Researcher: A histidine sits near the end of one of the site's helices, with a loop running on just beyond it. The target is a phosphotransferase from Streptomyces, possibly a single domain of it, and the binder is a 68-residue minibinder.

Target: MSSRVEPLQQGDPRRIGPYRVVGRLGSGGMGAVYAALSGAGERMAVKVVHPAQAADDVFRARFRREVQLSQRVTGPCLVPVLDADTEGALPWLATPYVPGLTLDRHVAADGPLAGSHLYALAAGTAAALTAIHAAGVIHRDVKPPNVILAPSGPQVQSGSVSGGPPGVSIPRR

Starting design: SIYDPFDKSGVPLARRLAEEPEDDEEIQEALDELAEELEEKGEENLTDEELEVLSVVNMFREVIRPRR

Structure prediction before any mutation:
């Protein structure tokens, strides 16, 4: 099974808060996402804010609010935010690591979804959006790389669930 | 949870998929109808929630419908 976890690069942190970094999951305008382990050995995804944004007081206030909102959004097919530090030198948030291919990788490898898998994707993502929007939040980054096709159904990744500017520009309007 | 059918933009997509459709064409039709409804309003008249729903619906149309 293809792993979404890539090797660490020079300059990547070895530890973020209580989490031990073991690999790299991606990077965007807001920051980088790492695969990490909790003290109990649980697999985590940890999103860390880029230093430029971490030094910006306006951005930090927005990140703090985004974390608060994300921790209050509950619903099916959403990856929950389990932990965060909005006050440290490099703010971060942590979610469970969800195994499985992202939607873009699945389509590239196996072609379009069909049948019950197509229905599960569409219905699950719709339920996730309904829960996010009911909380007054806009995700701003729902795209195939951010939808994981897990055994339990589609899982929409958080980390860009906010009312503020996205780290990765998704055109609005 | 209880929802107001006109206050939550994610609800129109969820409502169209509330019962499992008989085949993939029904899913495609539901996605196409919602996209057309939102596009007919004009992008400048959509809320941020509606813009996100349109973006996601278009994403689905690409992953279930091969590009030419």
């Amino acid at each position: 099974m293809s792993s979404r976890v890539e090797p660490l690069q020079q300059g990547d942190p070895r530890r973020i808060g209580p989490y031990r970094v073991v690999g790299r999951l991606g990077s965007g305008g807001m920051g980088a996402v790492y695969a990490a382990l909790s003290g109990a050995g649980e697999r985590m995804a940890v999103k860390v804010v880029h230093p430029a944004q971490a030094a910006d007081d306006v951005f930090r206030a927005r990140f703090r609010r985004e974390v608060q909102l994300s921790q209050r959004v509950t619903g099916p097919c959403l990856v929950p935010v389990l932990d965060a530090d909005t006050e440290g030198a490099l703010p971060w948030l942590a979610t469970p690591y969800v195994p499985g291919l992202t939607l873009d990788r699945h389509v590239a490898a196996d072609g379009p979804l069909a049948g019950s898998h197509l229905y599960a994707l569409a219905a699950g993502t719709a339920a996730a959006l309904t829960a996010i929007h009911a909380a007054g939040v806009i995700h701003r980054d729902v795209k195939p790389p951010n939808v994981i096709l897990a055994p339990s159904g589609p899982q929409v990744q958080s980390g860009s669930v906010s009312g503020g500017p996205p780290g990765v520009s998704i055109p609005r309007r | 949870s209880i929802y107001d059918p006109f206050d939550k933009s994610g609800v129109p997509l969820a409502r169209r998929l509330a019962e499992e459709p008989e085949d993939d064409e029904e899913i495609q039709e539901a996605l196409d109808e919602l996209a057309e409804e939102l596009e007919e309003k004009g992008e400048e008249n959509l809320t941020d929630e509606e813009l996100e729903v349109l973006s996601v619906v278009n994403m689905f149309r690409e992953v279930i419908r091969p590009r030419r």

How do they meet?

Modeller: That histidine is the target's H133, and every residue here numbered above 100 belongs to the target. The binder's third helix runs across the site from H133 to L103 and V107, while its first two helices lie against the stretch from A114 to A126. All structures and outcomes are computed, and none comes from experiment.

Researcher: Trial 1 makes three mutations: L to A at position 13, I to M at position 27 and M to F at position 59. L13 rests on A126, I27 on L118 and Y119, and M59 on L103, K143 and P144. What happens?

Modeller: This is a far poorer predicted binder, with no reliable placement on the target. Reshaping several hydrophobic contacts at once may spoil the fit, but no single mutation can be blamed. The starting design remains the running best.

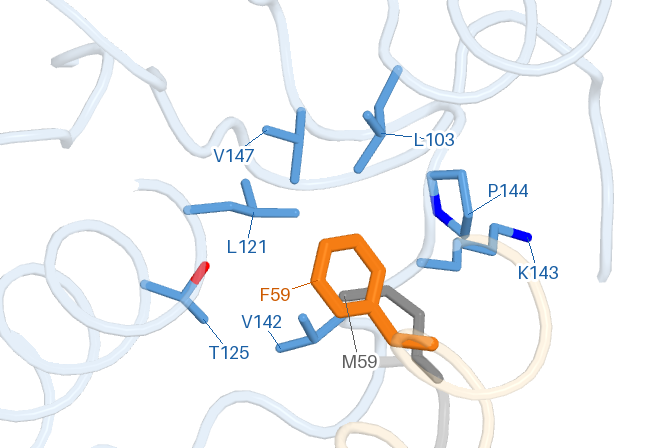
M to F at position 59 near the target's L103, K143 and P144, with the old side chain gray, the new one orange and target residues blue. Throughout, dashed lines are the polar contacts of just the one model drawn; only those that persist from model to model count as bonds in the text.

Researcher: Trial 2 is L to M at position 17, in the first helix. The leucine touches A122, and its backbone hydrogen-bonds to Y119.

Modeller: Predicted binding is about the same, so leucine stays. Methionine keeps those contacts and also lies against Y119 and A123, while E20 leaves Y119. Either hydrophobic side chain seems to serve.

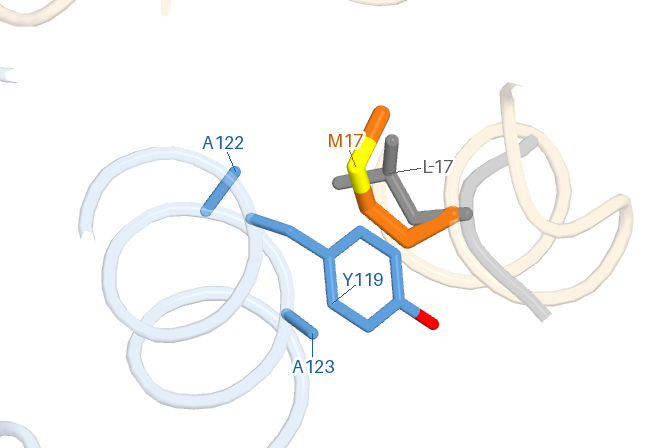
L to M at position 17, with the target's Y119, A122 and A123.

Researcher: What about trial 3, A to E at position 30? That alanine, in the second helix, has no lasting contact with the target.

Modeller: The mutation is predicted to improve binding and enters the running best. Glutamate makes no lasting contact either, though A14 now meets A126 and M59 meets V142. The effect may be indirect, since the contacts at position 30 don't explain it.

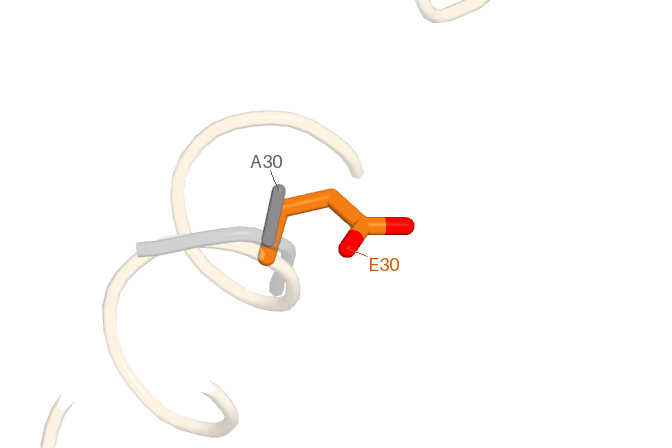
A to E at position 30, with no target residue near enough to draw.

Researcher: Trial 4 is V to A at position 11, in the first helix. Valine lies against A126, L129, T130 and H133, with a backbone hydrogen bond to T130.

Modeller: The variant is a poorer predicted binder and is dropped. Alanine only grazes T130. In this pose, valine's branched side chain probably fills space that a methyl group cannot.

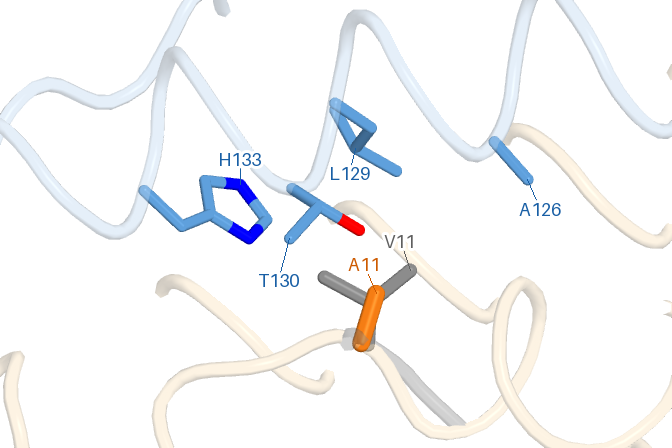
V to A at position 11, with the target's A126, L129, T130 and H133.

Researcher: Trial 5 is E to Q at position 52, in the third helix. Glutamate sits against L129, H133, I138 and H139, and hydrogen-bonds to H133 and the backbone of H139 and R140.

Modeller: That is predicted to impair binding, so glutamate stays. Glutamine keeps the bond to H139 but loses those to H133 and R140, and the binder shifts, taking V11 away from H133. A carboxylate accepts hydrogen bonds at both oxygens, which probably suits this niche better than an amide does.

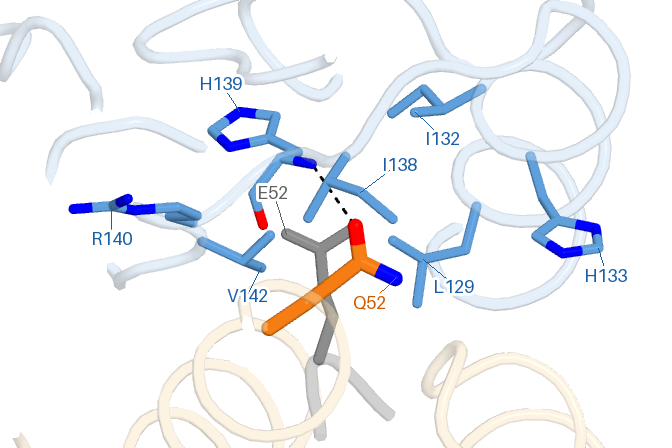
E to Q at position 52, with target residues including H133, H139 and R140.

Researcher: Trial 6 is E to K at position 52, replacing the same hydrogen-bonded glutamate.

Modeller: Lysine gives a much poorer predicted binder, with no dependable pose, and is discarded. Its positively charged tip donates hydrogen bonds, a likely mismatch where an acceptor fits.

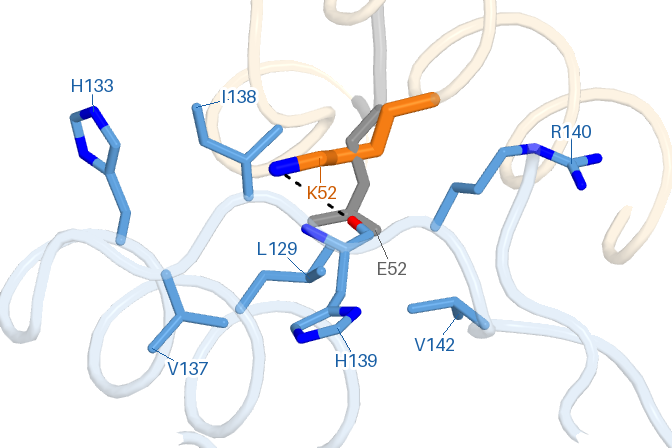
E to K at position 52, with target residues including H133, I138 and R140.

Researcher: Trial 7 combines G to A at position 10, D to Q at position 24 and E to Y at position 62. G10 grazes T130. D24 touches A114 and L118 and hydrogen-bonds to the G115 backbone, and E62 has no steady partner.

Modeller: Together they make a better predicted binder, the new running best. Y62 lies against D104, V107 and P144, whereas A10 only brushes L129 and Q24 lightly touches the region from L113 to L118. The binder shifts: A18 meets A122 and A123, S55 bonds to the V142 backbone, and V11 leaves T130 and H133. The aromatic ring plausibly helps by covering more surface, but its share cannot be separated from the others.

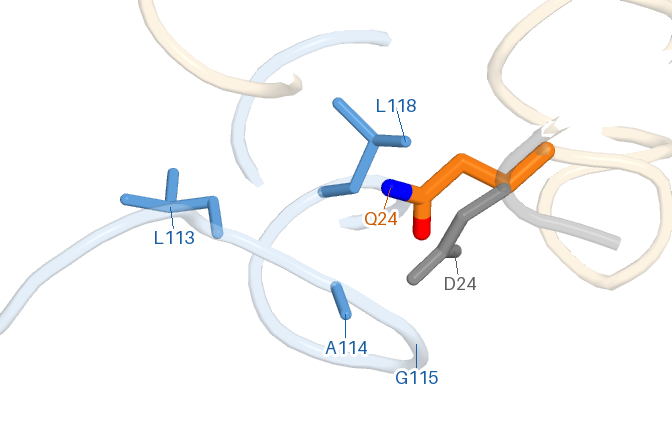
D to Q at position 24, with the target's L113, A114, G115 and L118 and the old binder laid onto the new pose.

Researcher: Trial 8 is P to N at position 21, a loop residue resting on Y119.

Modeller: Predicted binding hardly changes, and proline is kept. Asparagine barely reaches Y119, but the E20 backbone gains a hydrogen bond to it, which may compensate.

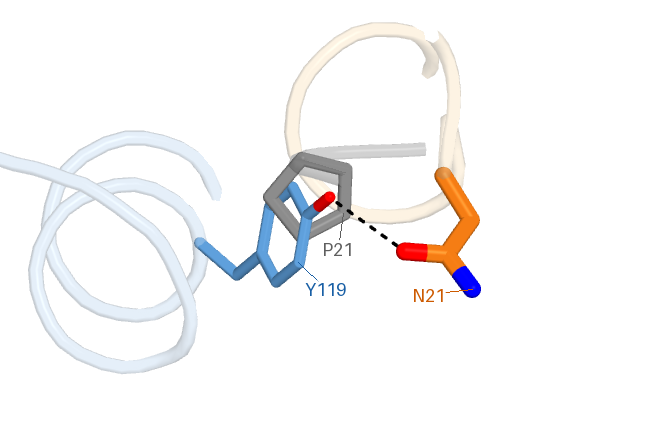
P to N at position 21, with the target's Y119 and the old binder laid onto the new pose.

Researcher: Trial 9 is M to Q at position 59. In the running best, this methionine nestles among L103, L121, T125, V142, K143 and P144.

Modeller: Glutamine is predicted to impair binding and is not adopted. It still reaches L103, K143 and P144, but loses L121, T125 and V142. Although similar in length, it has a polar tip that probably suits this largely hydrophobic pocket less well.

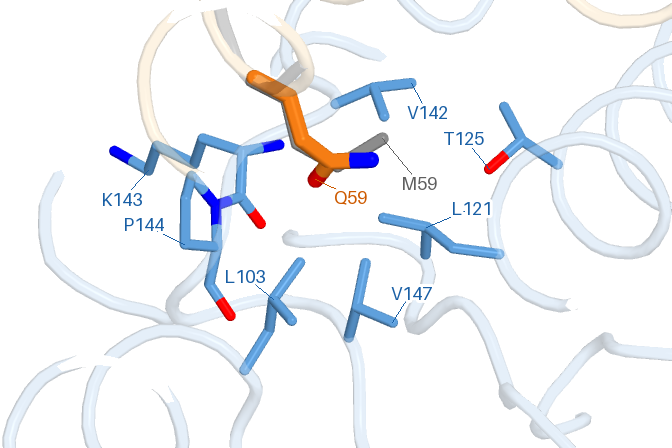
M to Q at position 59, with target residues including L103, L121, T125 and V142.

Researcher: Trial 10 is E to P at position 52. The glutamate now contacts L129, H133 and I138 through R140, bonding to H133 and the H139 backbone.

Modeller: The result is a far poorer predicted binder, so glutamate stays again. Proline touches only I138 and R140, without the hydrogen bonds, and may also distort the helix. Like glutamine and lysine, it lacks the carboxylate this niche appears to need.

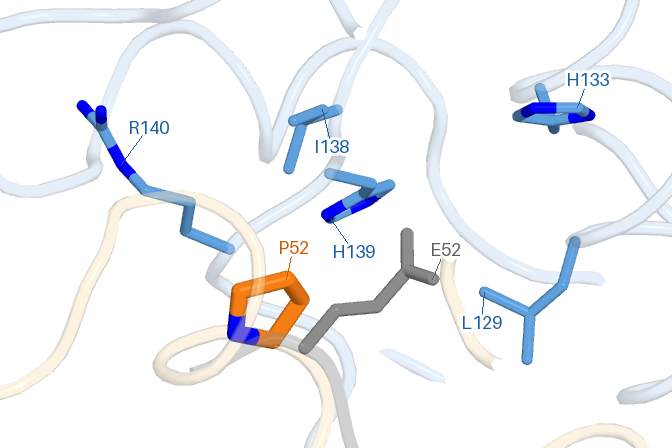
E to P at position 52, with target residues including H133, I138 and R140.

Researcher: Trial 11 is A to W at position 14, where the first helix lies against T125 and A126.

Modeller: Tryptophan makes a poorer predicted binder and is set aside. It only skims A122, A126 and L129, and V11 loses L129. The helices probably sit too close here for such a large ring.

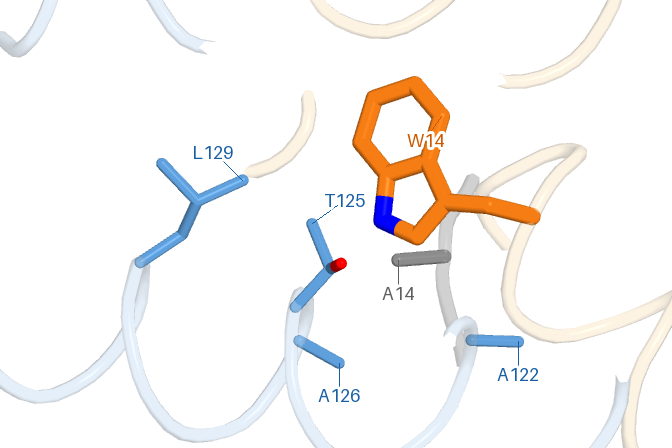
A to W at position 14, with the target's A122, T125, A126 and L129.

Researcher: Trial 12 is E to H at position 49, in the third helix, where glutamate leans on I138.

Modeller: There is little change in predicted binding, and the running best stands. Histidine leans on I138 too, suggesting that this contact needs no negative charge.

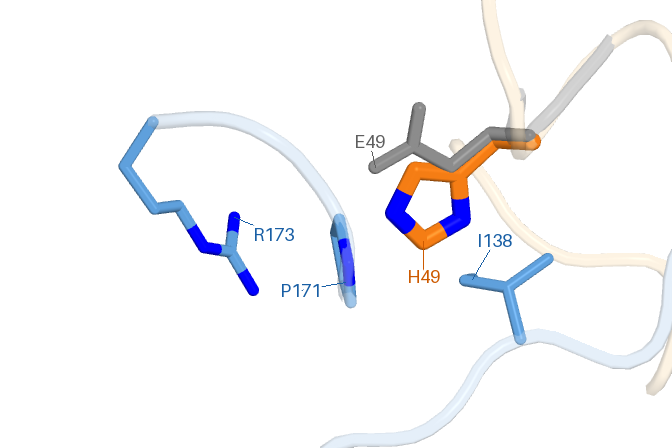
E to H at position 49, with the target's I138, P171 and R173.

Researcher: And trial 13, E to K at position 49, starting from the same contact with I138?

Modeller: Again predicted binding is about level, and glutamate stays. Lysine also meets I138. All three side chains probably offer it some carbon surface, whatever their charge.

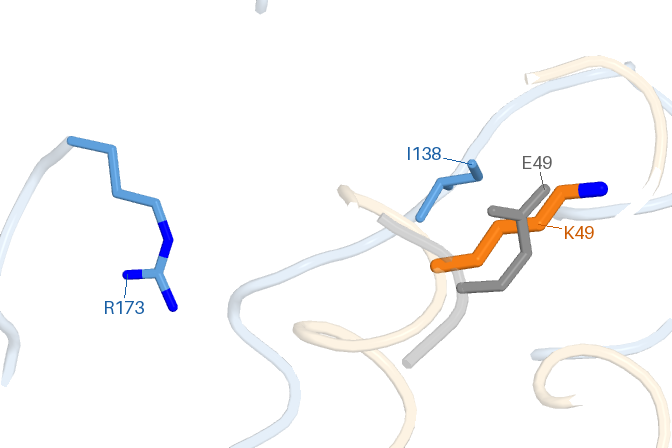
E to K at position 49, with the target's I138 and R173.

Researcher: Trial 14 is L to A at position 51, a third-helix residue touching R140.

Modeller: The variant is a comparable predicted binder and is not carried forward. Alanine still touches R140, so leucine's extra bulk seems to add little.

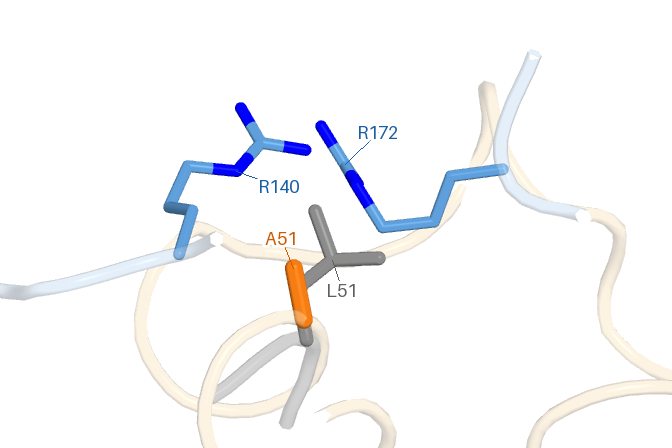
L to A at position 51, with the target's R140 and R172.

Researcher: Trial 15 is S to N at position 55, whose serine hydrogen-bonds to the V142 backbone.

Modeller: Predicted binding is essentially unchanged, so serine remains. Asparagine bonds to the R140 backbone instead, apparently an even trade along the same loop.

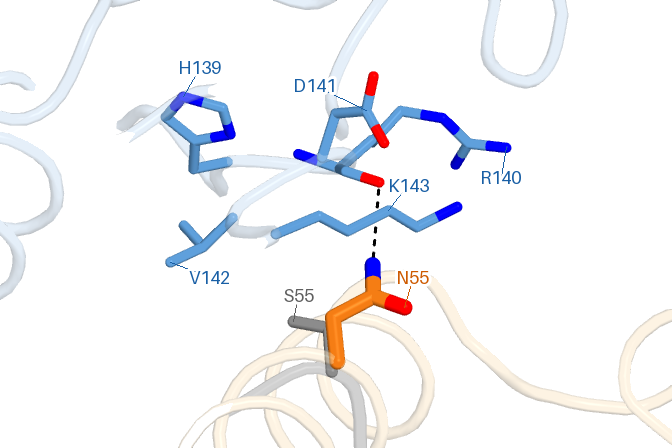
S to N at position 55, with the target's loop from H139 to K143.

Researcher: Trial 16 is F to T at position 60. The ring projects from the third helix onto L118, L121 and A122.

Modeller: This is predicted to impair binding severely, and phenylalanine is retained. Threonine scarcely reaches L118. Being short and partly polar, it probably leaves the hydrophobic patch unfilled.

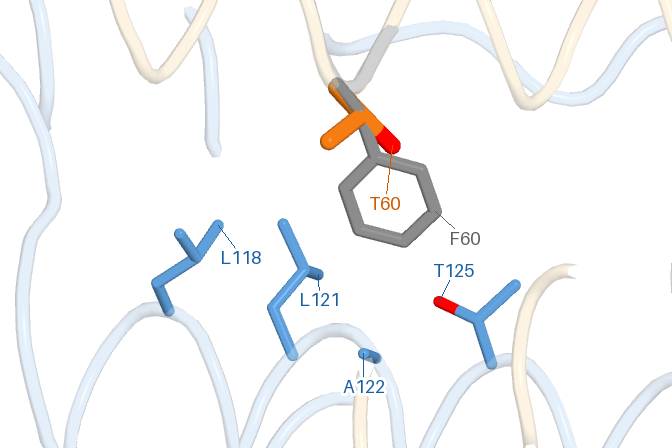
F to T at position 60, with the target's L118, L121, A122 and T125.

Researcher: Trial 17 is V to A at position 11, as in trial 4. In the present running best, valine touches only L129.

Modeller: Here it is predicted to improve binding, and it is kept. Alanine still touches L129, L17 gains contact with A122, and Q24 settles against L118 and bonds to the G115 backbone, while P21 leaves Y119. The shift in trial 7 had already taken valine off T130 and H133, so trimming it probably costs little now and may let the binder seat more closely elsewhere.

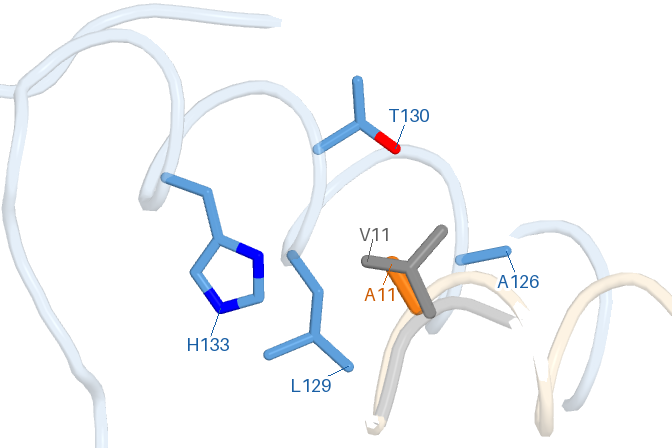
V to A at position 11, with the target's A126, L129, T130 and H133.

Researcher: Which design is best overall?

Modeller: The one from trial 17. It carries A10, A11, Q24, E30 and Y62, has a confidently modelled interface, and is a far better predicted binder than the start.

Final design: SIYDPFDKSAAPLARRLAEEPEDQEEIQEELDELAEELEEKGEENLTDEELEVLSVVNMFRYVIRPRR

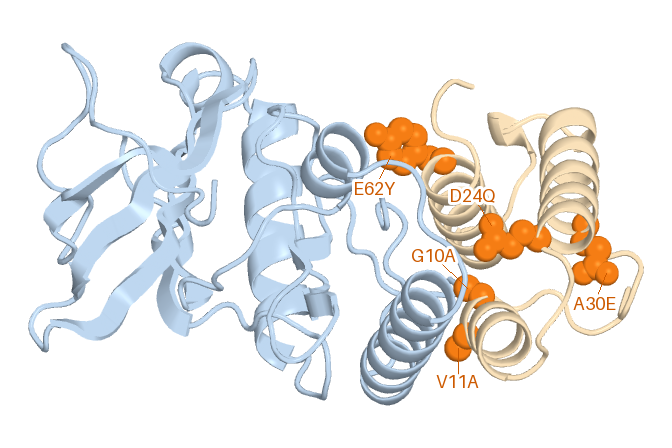
The final complex, with the target pale blue, the binder pale orange and side chains that differ from the start as orange spheres.

Researcher: So what does this target want from a binder?

Modeller: The predictions favor a third helix that carries the interface through glutamate at 52, bonding to H133 and the H139 backbone, methionine at 59, in the pocket by L103 and V142, and phenylalanine at 60, over L121 and A122. Tyrosine at 62 extends that surface, though it was never tried alone, and glutamate at 30 is favored for unclear reasons. On the first helix, they favor a small side chain at 14, while the better size at 11 depends on the pose. Positions 17, 21, 49, 51 and 55 tolerate the substitutions tried. The predictions argue against losing the carboxylate at 52, putting a polar side chain at 59, making 60 small and polar, or crowding 14 with a bulky ring.